# Reshaping a minibinder against a Micrococcaceae restriction endonuclease

The surface this binder covers is mostly one face of a helix near the target's N-terminus, where aromatic side chains sit among charged and polar ones, together with a neighbouring strand. The target is a restriction endonuclease from Micrococcaceae, possibly just one domain of it, and the binder is a helical protein of 94 residues.

Target sequence: MRSCTHREAEYVAAQWMRYLGATSCRVTQASRDGGMDIVSDTHVAEVKHHQSPVGVSFVRQIYGTATSTSKMAVFFSLSEYTKEAKEFANANNIALFRYDPLKATLAPKSQSALEASQHGLNGGTKFNGANT

Starting binder: MLSDEEVRELYDEIKRETGVDISFDAFRRLAREQFERMRARRAAGGANFRPPSFSEVFRAVRRAFRRSGIELSELSIQIFAFGLAMLFRRALQQ

A model of the two together, with the target as the first chain:
């Protein structure tokens, strides 16, 4: 059984973002450049391909990056999110997802992620999931 | 329904991203087979039709390549499945 590398996880997450309606998604060459792995027209995302649960500090980091670039934040994780991470994400409209690279599934872990799964990442704009 | 242009674009993406060694003709045949299987399920399901989840598309694609003796990376299979799923979603809106 083949596992995926961190870089492959970033590419797959970008495909999920495109599938959910984000436009002009690209994986950055510089994941070391500011804590964002994926950039699109409206959203930025981080990918954590680790077994350790994602704590609130990681979610705050991508939120800061998203805010400073006038974009919305998305997070993709191999593992679960802490309660505090989910609470922060729900308070700030951050989409948290958990992926399974073996099953090729994506599970929403915050309210914004649930909404994105139903209506796309740009729900409530002209890029509404009901039209896709 | 898959046009040669749509198939070529997906093929080029997979070759570019993974460097996989598969002929375009073999790739095209499998892509069209999987797309037509999804269309056939839509036709058979009528009002009860539920589009397949991405995970279902991924597993069907992986199975098709394995039965054909074509060894592809997980990344290649996922790119293929995303492309097919998105093309099929677009076709459902016809």
């Amino acid at each position: 059984m083949r596992s995926c590398t961190h870089r492959e996880a970033e590419y797959v997450a970008a495909q999920w973002m495109r599938y959910l309606g984000a436009t002009s998604c690209r994986v950055t060459q510089a994941s070391r450049d500011g804590g964002m792995d994926i950039v699109s027209d409206t959203h930025v995302a981080e990918v954590k391909h680790h077994q350790s649960p994602v704590g609130v500090s990681f979610v705050r980091q991508i939120y800061g990056t998203a805010t400073s670039t006038s974009k919305m934040a998305v997070f993709f994780s191999l593992s679960e999110y802490t309660k505090e991470a989910k609470e922060f994400a729900n308070a700030n409209n951050i989409a948290l997802f958990r992926y399974d690279p073996l099953k090729a599934t994506l599970a929403p872990k915050s309210q914004s992620a649930l909404e994105a799964s139903q209506h796309g990442l740009n729900g409530g704009t002209k890029f509404n999931g009901a039209n896709t | 329904m898959l046009s040669d242009e749509e198939v070529r674009e997906l093929y080029d993406e997979i070759k570019r991203e993974t460097g996989v060694d598969i002929s375009f003709d073999a790739f095209r045949r499998l892509a069209r087979e999987q797309f037509e299987r999804m269309r056939a399920r839509r036709a058979a399901g009528g009002a009860n039709f539920r589009p397949p989840s991405f995970s279902e598309v991924f597993r069907a694609v992986r199975r098709a390549f394995r039965r054909s003796g074509i060894e592809l990376s997980e990344l290649s299979i996922q790119i293929f499945a995303f492309g097919l799923a998105m093309l099929f979603r677009r076709a459902l809106q016809q």

At the start, the binder's helix 4 lays L75, Q78, I79, F82, M86 and R89 along the target helix, from E8 to Y19. From helix 1, binder E13 and E17 meet target Y11, while helix 3 brings F54 and F58 to target A104, with F54 also touching W16.

All complexes here are computer models, and every binding outcome is predicted from them rather than measured. Each round makes one swap in the reference, the best design up to that point.

## Round 1: E17Q

E17Q is a poorer predicted binder than the starting design. The glutamate in helix 1 rests against target Y11, whereas glutamine, similar in size but uncharged, only grazes Y11 and Q15. The binder shifts, and both E13's hydrogen bond and I79's contact with that tyrosine disappear. The loosened hold on Y11 probably accounts for the decline.

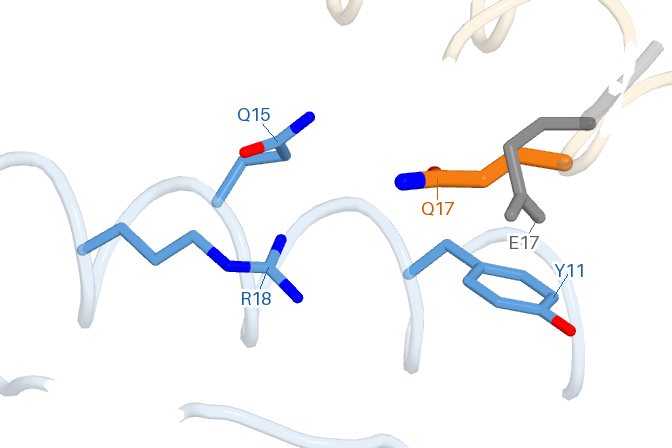
E17Q near target Y11, Q15 and R18, with the old side chain in gray, the new one in orange and target residues in blue. Each close-up shows one of several predicted models, with close polar atoms joined by dashes; the description keeps to bonds found in a majority of the models.

## Round 2: Q78A

With Q78A in helix 4, the design is a far poorer predicted binder. The glutamine lies against target V12, but the alanine variant yields no reliable placement on the target, so its contacts cannot be read. A methyl group may be too short to fill this space.

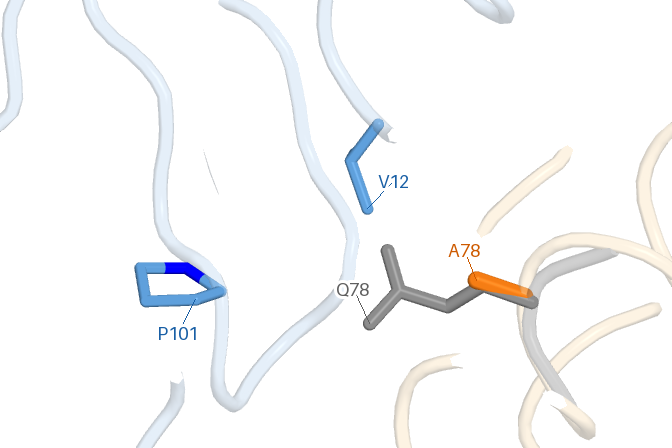
Q78A beside target V12 and P101, with the variant laid onto the earlier design's pose.

## Round 3: E74S

Swapping E74 for serine in helix 4 gives a better predicted binder. The long glutamate only brushes target P101, while serine forms a hydrogen bond to that loop residue's backbone. A short hydroxyl side chain seems to suit this close approach, where a carboxylate has no hydrogen to donate. E74S enters the reference.

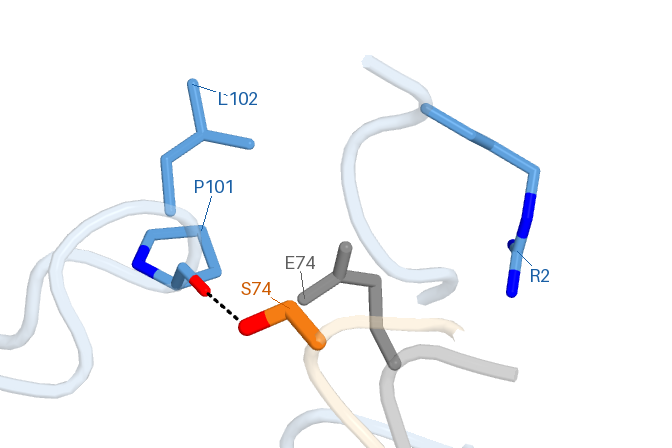
E74S with target R2, P101 and L102.

## Round 4: Q78A

Q78A, now on the S74 background, is a far poorer predicted binder. In this reference the glutamine touches both V12 on the target helix and A104 on the strand. With alanine, the model again finds no dependable arrangement, supporting the idea that this position needs enough length to span the two.

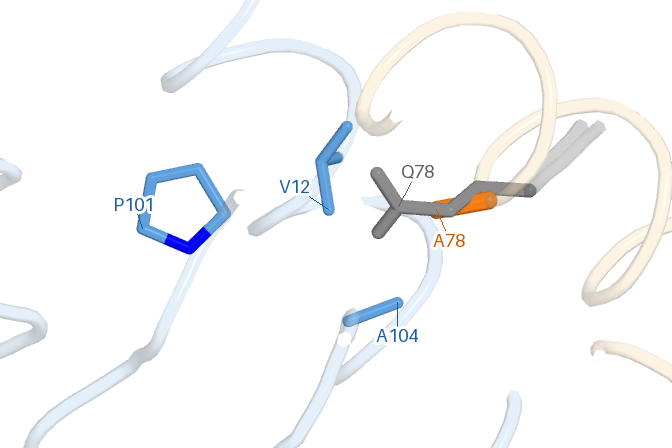
Q78A among target V12, P101 and A104.

## Round 5: E17G

The E17G variant is a much poorer predicted binder. Without a side chain, the position goes from leaning on target Y11 to skimming R7 and Y11, and glycine may also loosen helix 1. In the shifted complex, binder E13 trades its hydrogen bond to Y11 for a salt bridge with target R18, and S73 reaches target R2 and C4. These gains apparently do not compensate, especially as binder F54 and M86 both leave target Y19.

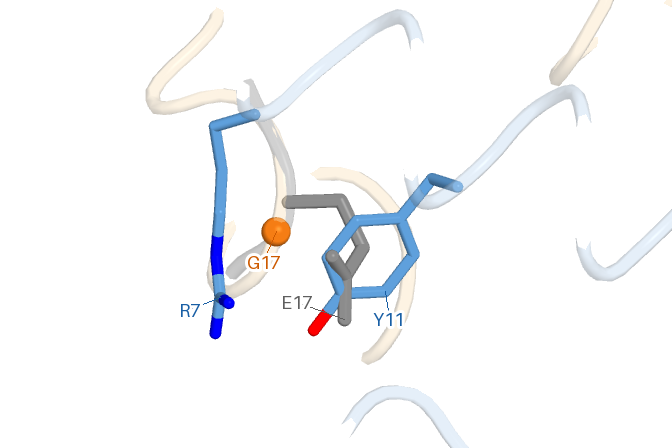
E17G near target R7 and Y11, with the old binder superimposed on the new pose.

## Round 6: E13K

Reversing a charge in helix 1 with E13K makes a far poorer predicted binder. The glutamate hydrogen-bonds to target Y11; lysine gives up that bond and brings a positive charge close to target R18. Binder I79 also loses touch with Y11. Repulsion and the weakened hold on the tyrosine probably both contribute.

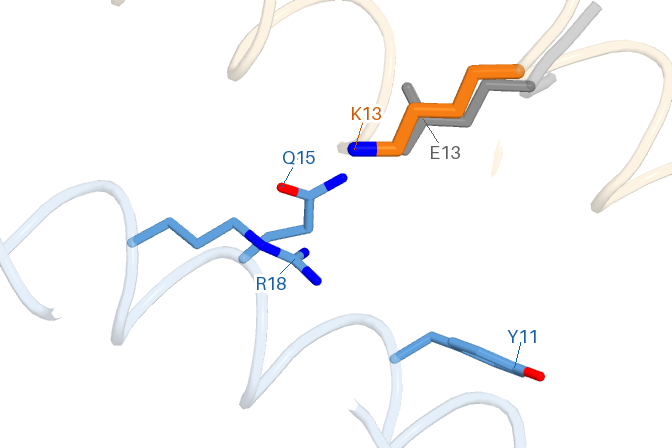
E13K with target Y11, Q15 and R18.

## Round 7: E17A

E17A is a poorer predicted binder than the reference. Alanine still touches target Y11, but the binder moves, bringing its T18 and S73 to target E8 and S73 to C4 as well. Meanwhile, binder E13 loses its hydrogen bond to Y11, R89 loses its bond to the backbone of target Y19, and F54 comes off Y19. The exchange appears to favor the contacts at the tyrosines.

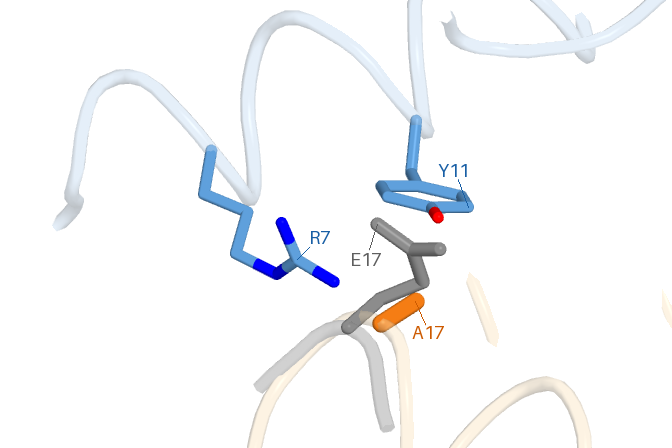
E17A near target R7 and Y11, with the old binder laid onto the new pose.

## Round 8: R89N

R89N, late in helix 4, produces a much poorer predicted binder. Arginine lies along target Y19 and hydrogen-bonds to its backbone. The shorter asparagine instead touches and hydrogen-bonds to target N128, and the binder slides so that its S73 meets target R2, C4 and E8. Arginine's reach to Y19 seems to be worth more than these replacements.

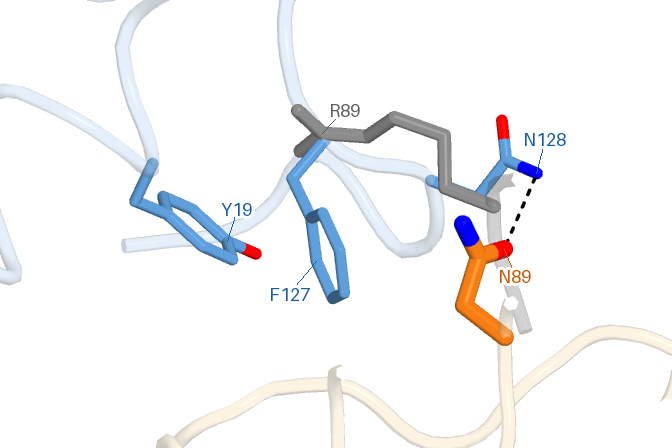
R89N with target Y19, F127 and N128.

## Round 9: E17V

Valine in place of E17 makes a far poorer predicted binder. Both residues sit against target Y11, and the only loss elsewhere is binder M86's contact with target Y19. That hardly explains so large a drop, though valine's β-branched shape is generally less comfortable in a helix.

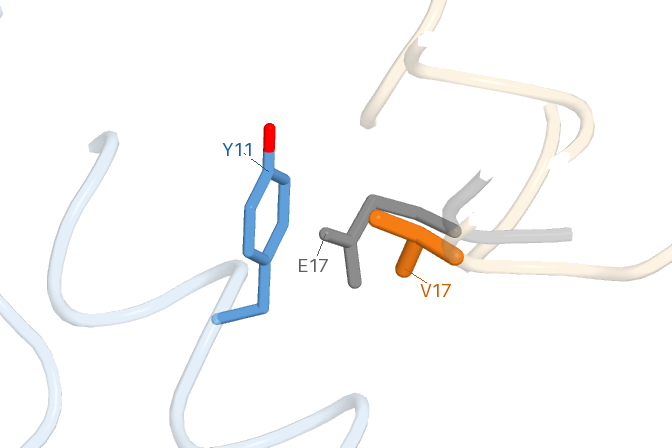
E17V beside target Y11.

## Round 10: E17P

E17P is a far poorer predicted binder. Proline keeps the contact with target Y11, but it lacks a backbone NH and may distort helix 1. As the binder repositions, its S73 hydrogen-bonds to target E8 and its L75 meets target A9 and V12. However, E13's bond to Y11 breaks, and F54 and M86 part from target Y19, so both tyrosines are again less well held.

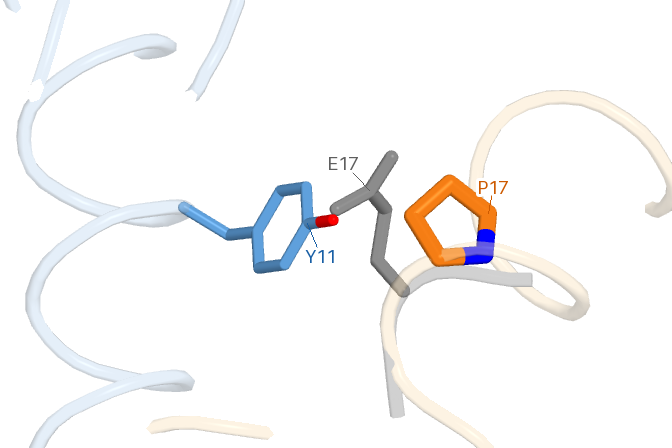
E17P beside target Y11, with the old binder overlaid on the new pose.

## Round 11: F82K

Putting lysine into helix 4 with F82K gives a much poorer predicted binder. Phenylalanine nestles among target Q15, W16 and Y19, whereas lysine keeps only Q15. A flexible, charged chain is probably a bad match for this aromatic patch. The binder shifts, gaining contacts around target C4 and E8, while its F54 and M86 leave Y19 and R89 loses its backbone hydrogen bond there.

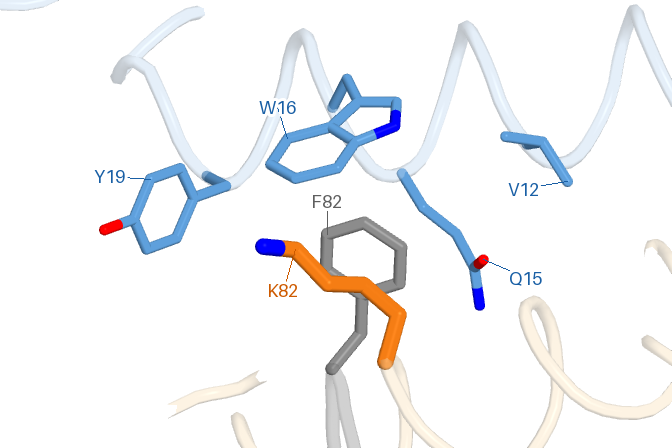
F82K among target V12, Q15, W16 and Y19.

## Round 12: F54I

The F54I swap in helix 3 yields a better predicted binder. Phenylalanine touches target W16, Y19 and A104; isoleucine keeps the aromatic partners and lets go of A104. Nearby, binder S55 gains a hydrogen bond to the backbone of target K103, and F58 now lies against L102 and K103. The smaller hydrophobic side chain may let helix 3 settle closer to this loop. F54I joins E74S in the reference.

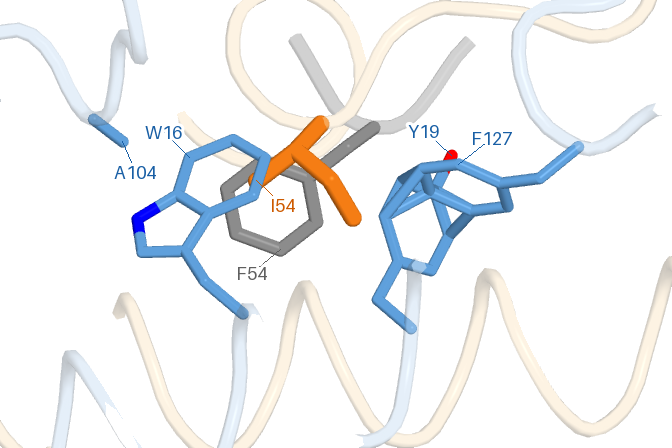
F54I with target W16, Y19, A104 and F127.

## Round 13: I77L

I77L in helix 4 is a better predicted binder. Isoleucine has no consistent contact with the target, while leucine reaches target M1. Branching farther from the backbone plausibly brings its nonpolar tip to the methionine, and leucine also tends to favor helices. The reference now carries I77L too.

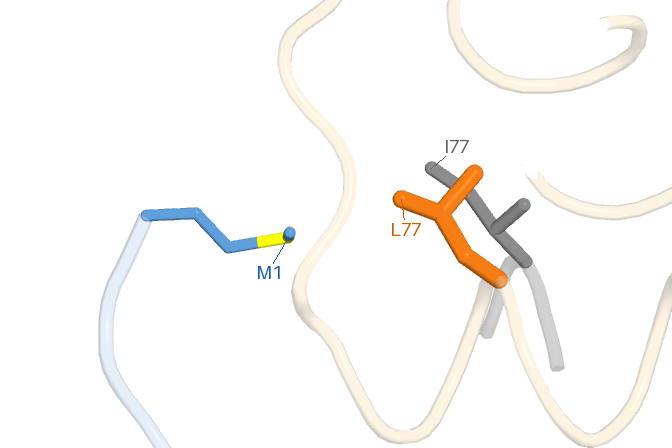
I77L beside target M1.

## Round 14: F82L

With F82L, the design is a poorer predicted binder. Leucine touches the same target residues as phenylalanine, Q15, W16 and Y19, yet the binder moves. Its E13 and E17 form salt bridges with target R18 and its S73 bonds to target E8, while E13's hydrogen bond to Y11 is lost. Taken with the lysine result, this suggests that the patch prefers a broad aromatic ring, which leucine only partly imitates.

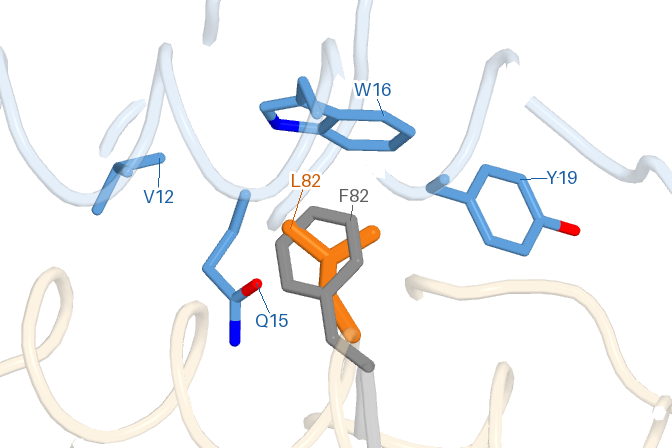
F82L among target V12, Q15, W16 and Y19.

## Round 15: E17A

On the background containing I54 and L77, E17A is a far poorer predicted binder. Alanine preserves the contact with target Y11, but the complex rearranges. Binder E13 pairs with target R18, T18 meets target E8, and R62 bonds to the backbone of target L102. As in round 7, the hydrogen bonds from E13 to Y11 and from R89 to the Y19 backbone vanish, so simply touching Y11 seems insufficient to replace glutamate.

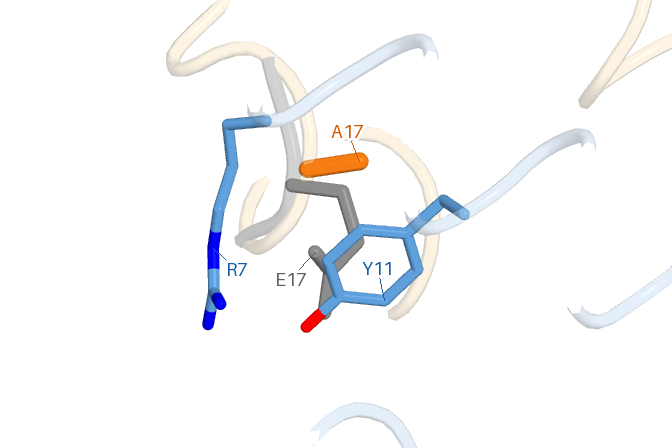
E17A near target R7 and Y11, with the old binder superimposed on the new pose.

## Round 16: P52I

Changing the loop residue P52 to isoleucine gives a far poorer predicted binder. Proline makes no lasting contact with the target, while isoleucine adds a backbone hydrogen bond to target Y19. The contacts do not explain the result; proline's rigidity may help shape the loop leading into helix 3.

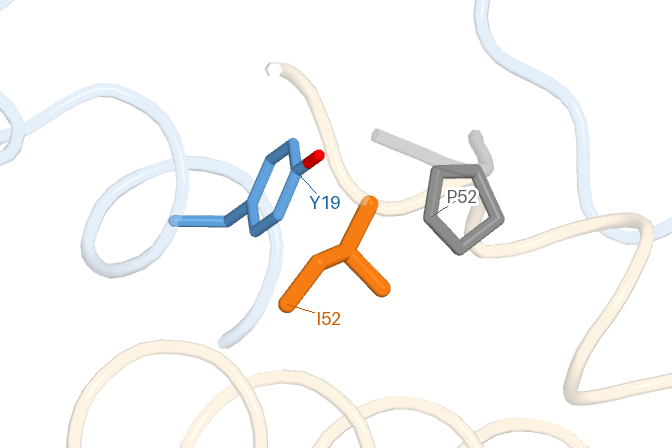
P52I near target Y19.

## Round 17: M86Q

M86Q in helix 4 is a much poorer predicted binder. Methionine rests on target Y19, but the more polar glutamine finds no stable partner. The binder shifts, its R89 detaches from Y19, and its S74 loses the bond to target P101. A new hydrogen bond from binder R62 to the backbone of target L102 apparently cannot offset this. The tyrosine ring seems to need a nonpolar neighbour here.

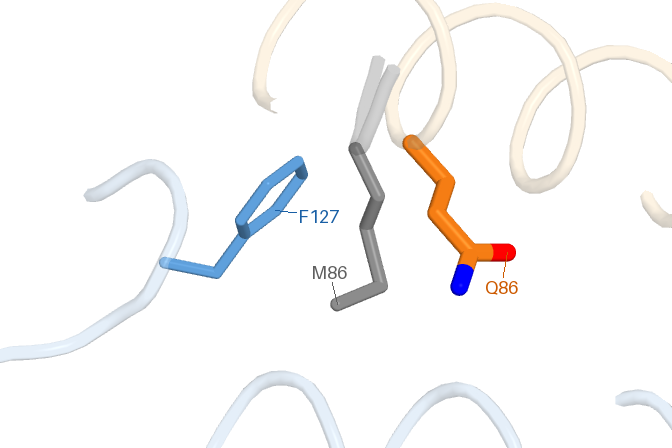
M86Q near target F127, with the old binder laid onto the new pose.

## The resulting design

The best design carries E74S, F54I and I77L. It is a far better predicted binder than the start, and its interface is modelled with confidence.

Final binder: MLSDEEVRELYDEIKRETGVDISFDAFRRLAREQFERMRARRAAGGANFRPPSISEVFRAVRRAFRRSGIELSSLSLQIFAFGLAMLFRRALQQ

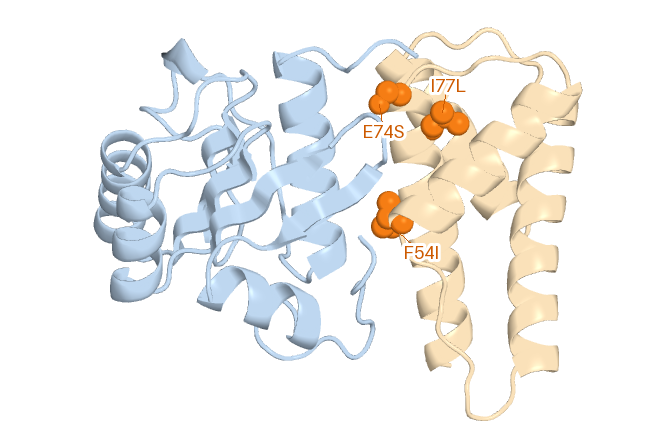
The whole final complex, with the target in pale blue, the binder in pale orange and the side chains that differ from the start as orange spheres.

## What this target wants from a binder

The predictions favor a binder that holds both Y11 and Y19 on the target helix. At Y11, that means glutamate at binder position 13 for a hydrogen bond and at 17 for side-chain contact, with I79 alongside. Every replacement tried at 17 fares worse, although the contacts offer no single explanation. Around W16 and Y19, the models prefer an aromatic ring at binder position 82, a compact hydrophobic residue at 54, nonpolar methionine at 86 and a long hydrogen-bond donor, arginine, at 89. Binder Q78 spans target V12 and A104, and the complex becomes uncertain when it is cut back to alanine.

At the edges, the predictions favor a small hydroxyl at binder position 74 for the backbone of target P101, leucine at 77 for target M1, and room for S55 and F58 to meet the L102–K103 loop.

They argue against a positive charge at binder position 13 near target R18, lysine at 82 or glutamine at 86 beside the target's aromatic rings, and exchanging the loop's P52 for isoleucine. New contacts alone are a weak guide: whenever a shifted binder picks up target E8 or R18 while loosening its hold on a tyrosine, it is a poorer predicted binder.